User: The target is a HEAT repeat-containing protein from Actinomycetes.

Target sequence: MDMNQTSPTDVTRALSAADAPVRLRAALQIGTSADPATIADLIDRCAVESDFFVRDMLTWALCRLSADITVPPLIGELNSPKSQARSQALHTLSKIGDRRAWPAVSALVHDTDDEVARSAWRAAVALVPSGYEAALAHDMASELGRGDREMALSLSRALVALGDAAVAALDTAASDADPAVSAHAVATQRLWDDPEGGFTLSTQIAKRVAATGTSS

Starting binder: SSYAQRVFDGLVAALKEVDADNRKQLEKDIAENRGELSEAEIKQLREELTAKQKPDEADLRKWLGDTFF

Structure prediction before any mutation:
Amino acid sequence: MDMNQTSPTDVTRALSAADAPVRLRAALQIGTSADPATIADLIDRCAVESDFFVRDMLTWALCRLSADITVPPLIGELNSPKSQARSQALHTLSKIGDRRAWPAVSALVHDTDDEVARSAWRAAVALVPSGYEAALAHDMASELGRGDREMALSLSRALVALGDAAVAALDTAASDADPAVSAHAVATQRLWDDPEGGFTLSTQIAKRVAATGTSS
Amino acid sequence: SSYAQRVFDGLVAALKEVDADNRKQLEKDIAENRGELSEAEIKQLREELTAKQKPDEADLRKWLGDTFF
Repeated sequence: MDMNQTSPTDVTRALSAADAPVRLRAALQIGTSADPATIADLIDRCAVESDFFVRDMLTWALCRLSADITVPPLIGELNSPKSQARSQALHTLSKIGDRRAWPAVSALVHDTDDEVARSAWRAAVALVPSGYEAALAHDMASELGRGDREMALSLSRALVALGDAAVAALDTAASDADPAVSAHAVATQRLWDDPEGGFTLSTQIAKRVAATGTSS
Repeated sequence: SSYAQRVFDGLVAALKEVDADNRKQLEKDIAENRGELSEAEIKQLREELTAKQKPDEADLRKWLGDTFF
């Protein structure tokens, strides 16, 4: 019987305090001690924590621990019905960088929750094994045209980060009959060529690019 | 200074205190579980807390810089 987690400590109780500064200090204190017994408390708080800075420090505290003991429960968290639990676990796994999470992370690139999908794209790029980049690019390219501008930019940045491996998938999508898909693919290609040139989802720009012979 | 700068400054200030807070918490946990811990286990718990590499201001700045600024 494991008795060390049947009663909360003062510091783990502070993770649920009403005041964000109190929760923030608790996360700092826990991460500084790097006590493996706190993993479940940290993960559970990630699922419900509304303050951005506290969430960031919860991830920091988890990253202070060995991946051998944090990655398995974080992979389990990817099955949570709570979208914030899934998105925070994806973010934490991307920061840990342990590729054991790759199969579970790559399975979430099509998640119907927008924040989970965005987190999965970033995490998948961070964790993709050598030689799998083109397959990941093709898989993520099926999400082109999804969401608003901010979500679209997130996918574009993920595809650009895959480098040459994304070229074929983007070329195919730039010729897609769906103008939302082709405009997003063209905007991604332009972001690749000129990162400072802005990010626009104009179908008129997509038509001009196709007419000038940038397709295969 | 922005709200993010005040949060960062508060974390840096708290960093000086949290090692002492962690030692106080360890001693409370030992006292509450005295009958279940050997003297060797107690010694090891104290030594492990002392031996852990502690983050410093530079470590926090590196982590928080991209997030906070």

Expert: All structures and binding outcomes here are computed predictions, with no measurements behind them.

User: Is the binder variant Leu60→Pro worth synthesizing for tighter binding?

Expert: No, it is predicted to bind far worse. Leu60, in the binder's second helix, rests against target Leu28 and Trp60. With proline, no reliable bound arrangement emerges, plausibly because proline disrupts the helix and removes hydrophobic bulk. The starting binder remains our reference for comparison.

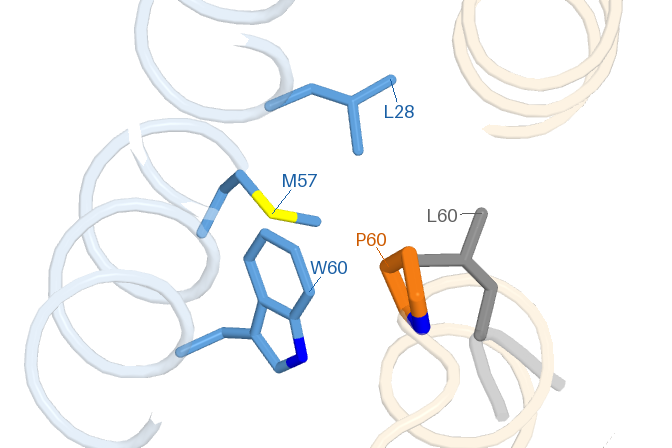
Leu60→Pro, with the old side chain gray, the new one orange, and target Leu28, Met57 and Trp60 blue. In every panel, a dashed line is a polar contact in that particular model; the text counts only contacts that most of the models share.

User: Say we introduce Leu60→Phe and Trp63→Tyr. Gain, loss, or no real change?

Expert: A predicted gain, making this the reference. Phe60 keeps leucine's partners and also reaches target Met57. Nearby, Tyr63 retains tryptophan's contacts with target Asp56, Thr59, Trp60 and Lys95, gives up Cys63, and hydrogen-bonds to Asp56's backbone as well as its side chain. Fuller hydrophobic packing and a well-placed hydroxyl may both help, but their effects cannot be separated.

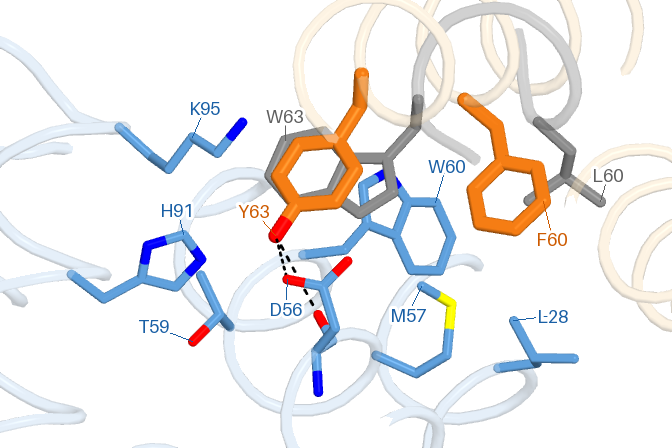
Leu60→Phe and Trp63→Tyr among target Leu28, Asp56, Met57, Trp60 and Lys95.

User: Is the effect of Thr67→Ser on affinity positive, negative, or null?

Expert: Negative in the prediction, so threonine stays. Near the end of the second helix, Thr67 hydrogen-bonds to target Lys95, whereas serine bonds to target Asp56. Binder Lys52 also loses its bond to target Thr32's backbone. This rearrangement may be the cost, although other contacts form.

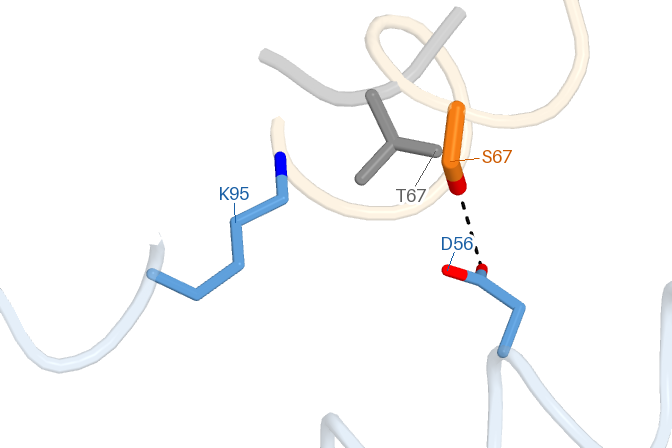
Thr67→Ser beside target Asp56 and Lys95.

User: Would leaving Val7→Ile off the panel mean missing a better binder?

Expert: No, drop it; predicted binding declines sharply. Both side chains sit against target Phe53 from the first helix, so the contacts don't explain the decline. There may simply be no room for isoleucine's extra carbon.

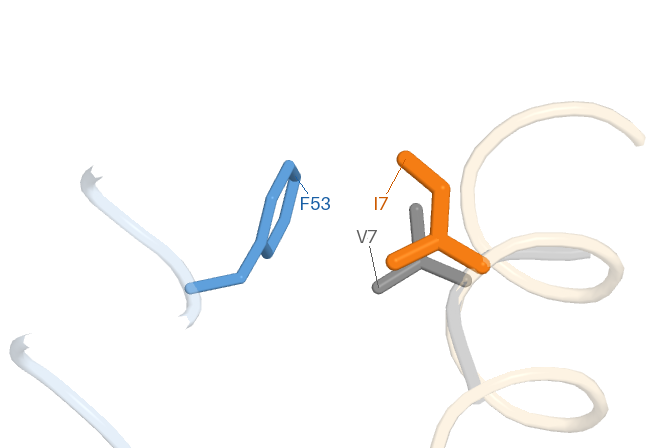
Val7→Ile beside target Phe53.

User: If we swap in Pro55→Ala, does the binder hold on any differently?

Expert: Yes, it is predicted to hold on better, and it becomes the reference. Neither residue makes lasting contact with the target in this comparison, but binder Asp59 gains a hydrogen bond to target Trp60. Alanine may let the second helix settle more favorably, since it restores the backbone hydrogen-bond donor that proline lacks.

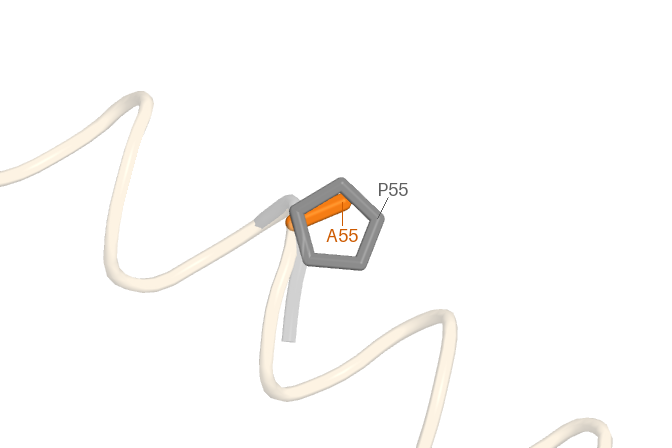
Pro55→Ala, with no target residue near enough to show.

User: Is Asp21→Leu with Asp29→Asn worth making for tighter binding?

Expert: Probably not; predicted binding looks unchanged, and the reference stands. In the first helix, Leu21 trades a salt bridge with target Arg25 for a glancing contact. Asn29 still lies against target Met3, but its hydrogen bond moves from target Asn4's backbone to Met3's. Binder Leu26 also meets Met3, so losses and gains might cancel.

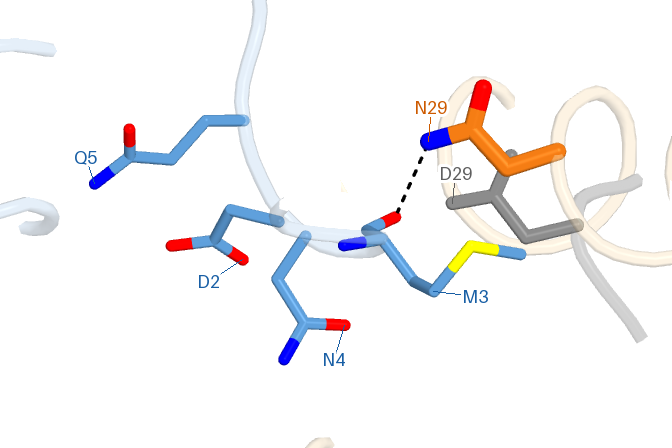
Asp29→Asn near target Asp2, Met3, Asn4 and Gln5.

User: Suppose we engineer in Leu37→Ile and Leu64→Val. Gain, loss, or no real change?

Expert: No real change is predicted, so neither is kept. Leu37, in the binder's loop, only brushes target Met3, and isoleucine finds no consistent partner. In the second helix, position 64 grazes target Met57 either way. Such marginal contacts probably contribute little.

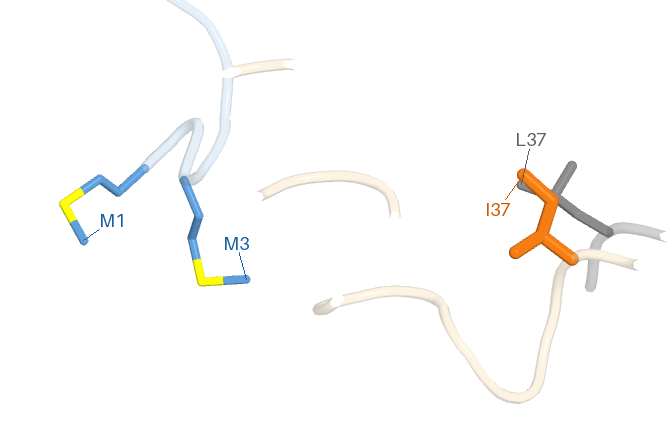
Leu37→Ile near target Met1 and Met3.

User: Is Glu17→Tyr positive, negative, or null for affinity?

Expert: Null, as modelled, and the reference stays. Glu17, in the first helix, forms a salt bridge with target Arg25, while tyrosine has no stable contact. Binder Val18 also parts from Arg25. The bridge seems dispensable, perhaps because binder Asp21 still pairs with that arginine.

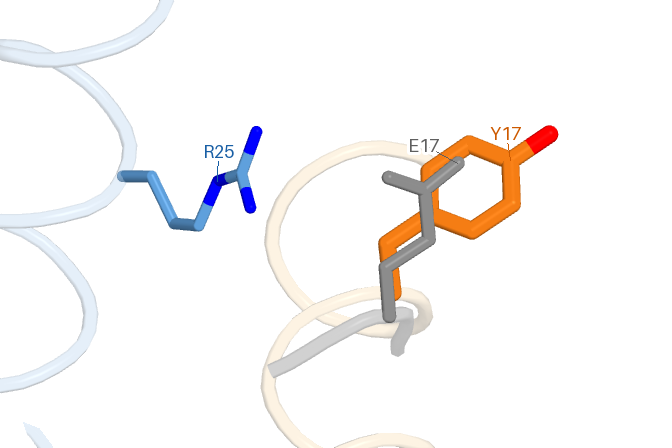
Glu17→Tyr beside target Arg25.

User: If I skip Val18→Trp with Tyr63→Trp, am I missing a better binder?

Expert: No, skip it; predicted binding falls steeply. Val18, in the first helix, nestles against target Arg25, Leu28 and Gln29. Trp18 keeps only Gln29 of these and hydrogen-bonds to target Thr32. Trp63 regains target Cys63 but loses the bond to target Asp56's backbone.

The binder also shifts, breaking the links from its Asp21, Lys52 and Asp59 to target Arg25, Thr32 and Trp60, respectively. Bulk at position 18 could force that movement, though this step isolates neither mutation.

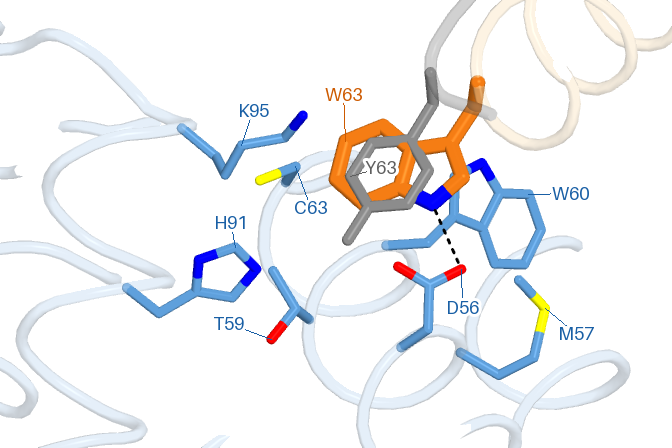
Tyr63→Trp among target Asp56, Thr59, Trp60, Cys63 and Lys95.

User: Does Asp29→Ser change the binder's hold?

Expert: Not really; the predicted hold is much the same, so aspartate stays. The shorter serine gives up both the packing against target Met3 and the bond to target Asn4's backbone. These lie in the target's N-terminal loop, which may be too flexible to anchor a binder.

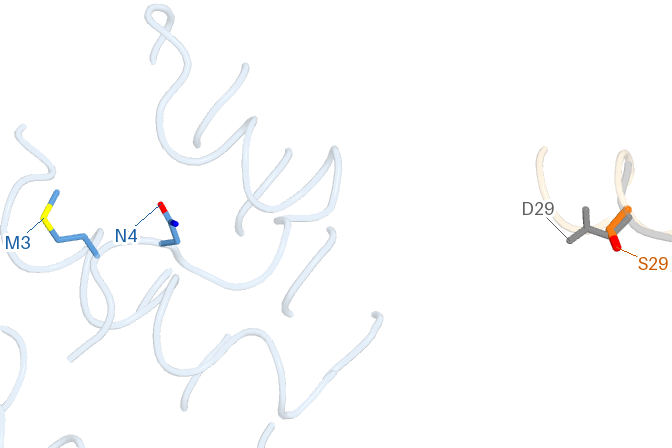
Asp29→Ser near target Met3 and Asn4.

User: Is Asp29→Glu with Leu45→Lys worth synthesizing to improve affinity?

Expert: Probably not; computed binding is about level, and neither is carried forward. Glu29 merely skims target Asn4, losing aspartate's hydrogen bond and Met3 contact. In the second helix, Lys45 loses leucine's contact with target Met3. Again, that loop seems to matter little.

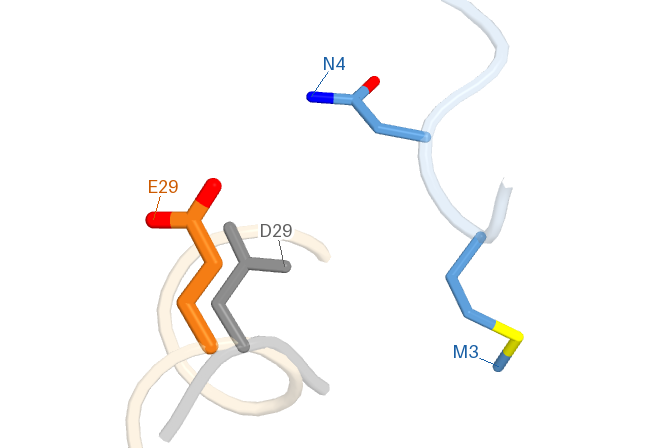
Asp29→Glu near target Met3 and Asn4.

User: Say we build in Leu45→Phe alone. Gain, loss, or no real change?

Expert: No real change is expected, so leucine stays. Although hydrophobic, phenylalanine doesn't maintain the contact with target Met3, which suggests that this contact is optional.

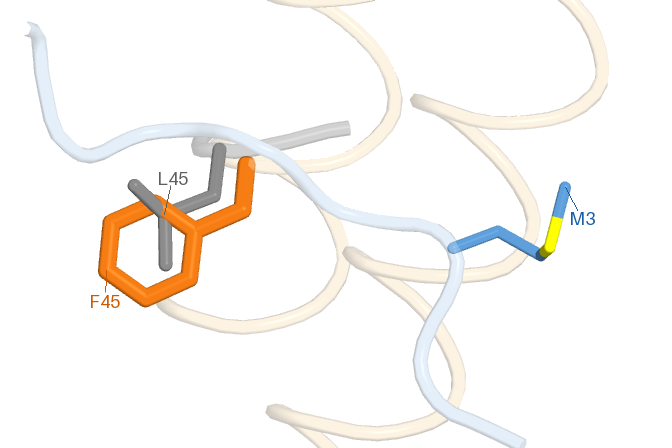
Leu45→Phe near target Met3.

User: Is the effect of Leu11→Ile with Tyr63→Val positive, negative, or null?

Expert: Strongly negative for predicted affinity, so the reference stands. In the first helix, Ile11 keeps target Met57 but exchanges Leu24 for Phe53. Val63 reaches only target Trp60, losing the hydrogen bonds to Asp56 and the packing against Asp56, Thr59 and Lys95. Binder Thr67 also switches its bond from target Lys95 to Asp56. Removing tyrosine's ring and hydroxyl is a plausible cause, but Ile11 may contribute.

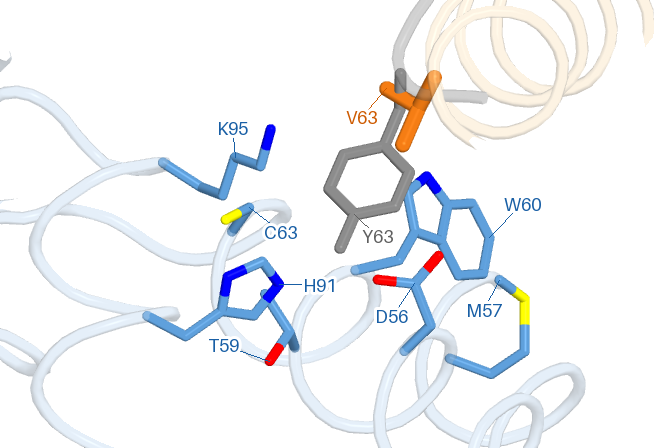
Tyr63→Val among target Asp56, Thr59, Trp60 and Lys95.

User: Consider Thr67→Ser on the current reference. Would omitting it mean missing a better binder?

Expert: No, it is predicted to bind about the same, and threonine stays. With Ala55 now in the binder, serine preserves the hydrogen bond to target Lys95. It loses that bond in the earlier step, so the hydroxyl's partner may matter more than threonine's methyl group.

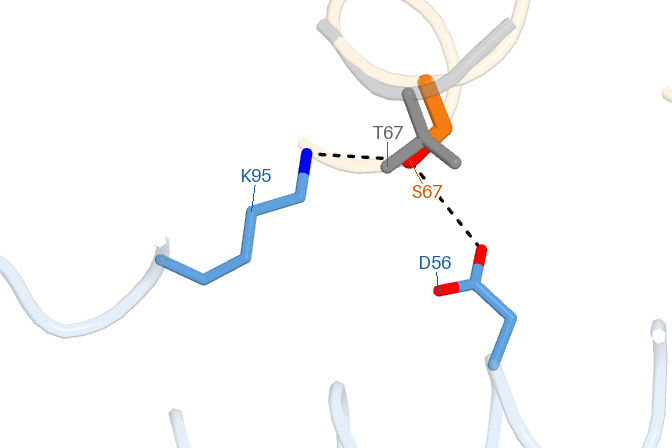
Thr67→Ser with target Asp56 and Lys95.

User: If we swap in Phe68→Arg, does the binder grip any differently?

Expert: Not really, according to the prediction, so the reference is unchanged. Phe68, at the end of the second helix, lies against target Phe52 and Phe53, whereas arginine just grazes Phe52. Binder Phe69 takes up contact with both rings, which may compensate.

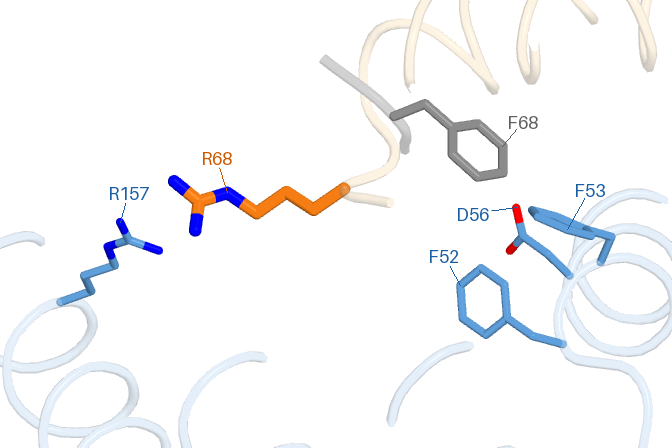
Phe68→Arg near target Phe52, Phe53, Asp56 and Arg157.

User: Which design comes out best overall?

Expert: The one carrying Pro55→Ala, Leu60→Phe and Trp63→Tyr. It is predicted to bind far better than the start, with a confidently modelled interface.

Final binder: SSYAQRVFDGLVAALKEVDADNRKQLEKDIAENRGELSEAEIKQLREELTAKQKADEADFRKYLGDTFF

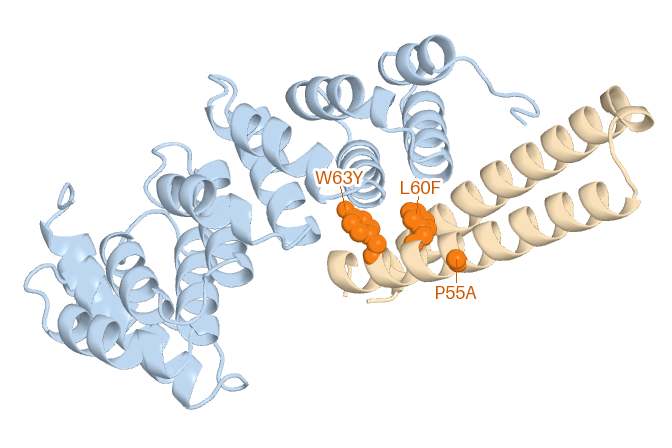
The whole final complex, with the target pale blue, the binder pale orange, and side chains that differ from the start as orange spheres.

User: What does this target want from a binder?

Expert: The predictions favor an aromatic pair on the binder's second helix: Phe60 against target Leu28, Met57 and Trp60, and Tyr63 hydrogen-bonding to target Asp56. They also favor alanine over proline at binder position 55 and a hydroxyl at 67 that reaches target Lys95. On the first helix, the preferred design has aliphatic side chains: Val7 against target Phe53, Leu11 against Leu24 and Met57, and Val18 against Arg25, Leu28 and Gln29.

Binder positions 17, 21, 29, 37, 45, 64 and 68 tolerate the mutations tried without predicted gain, though keeping an acid near target Arg25 and an aromatic ring near target Phe52 and Phe53 seems prudent. The predictions argue against proline at binder position 60, isoleucine at 7, and the pairs Val18→Trp with Tyr63→Trp and Leu11→Ile with Tyr63→Val.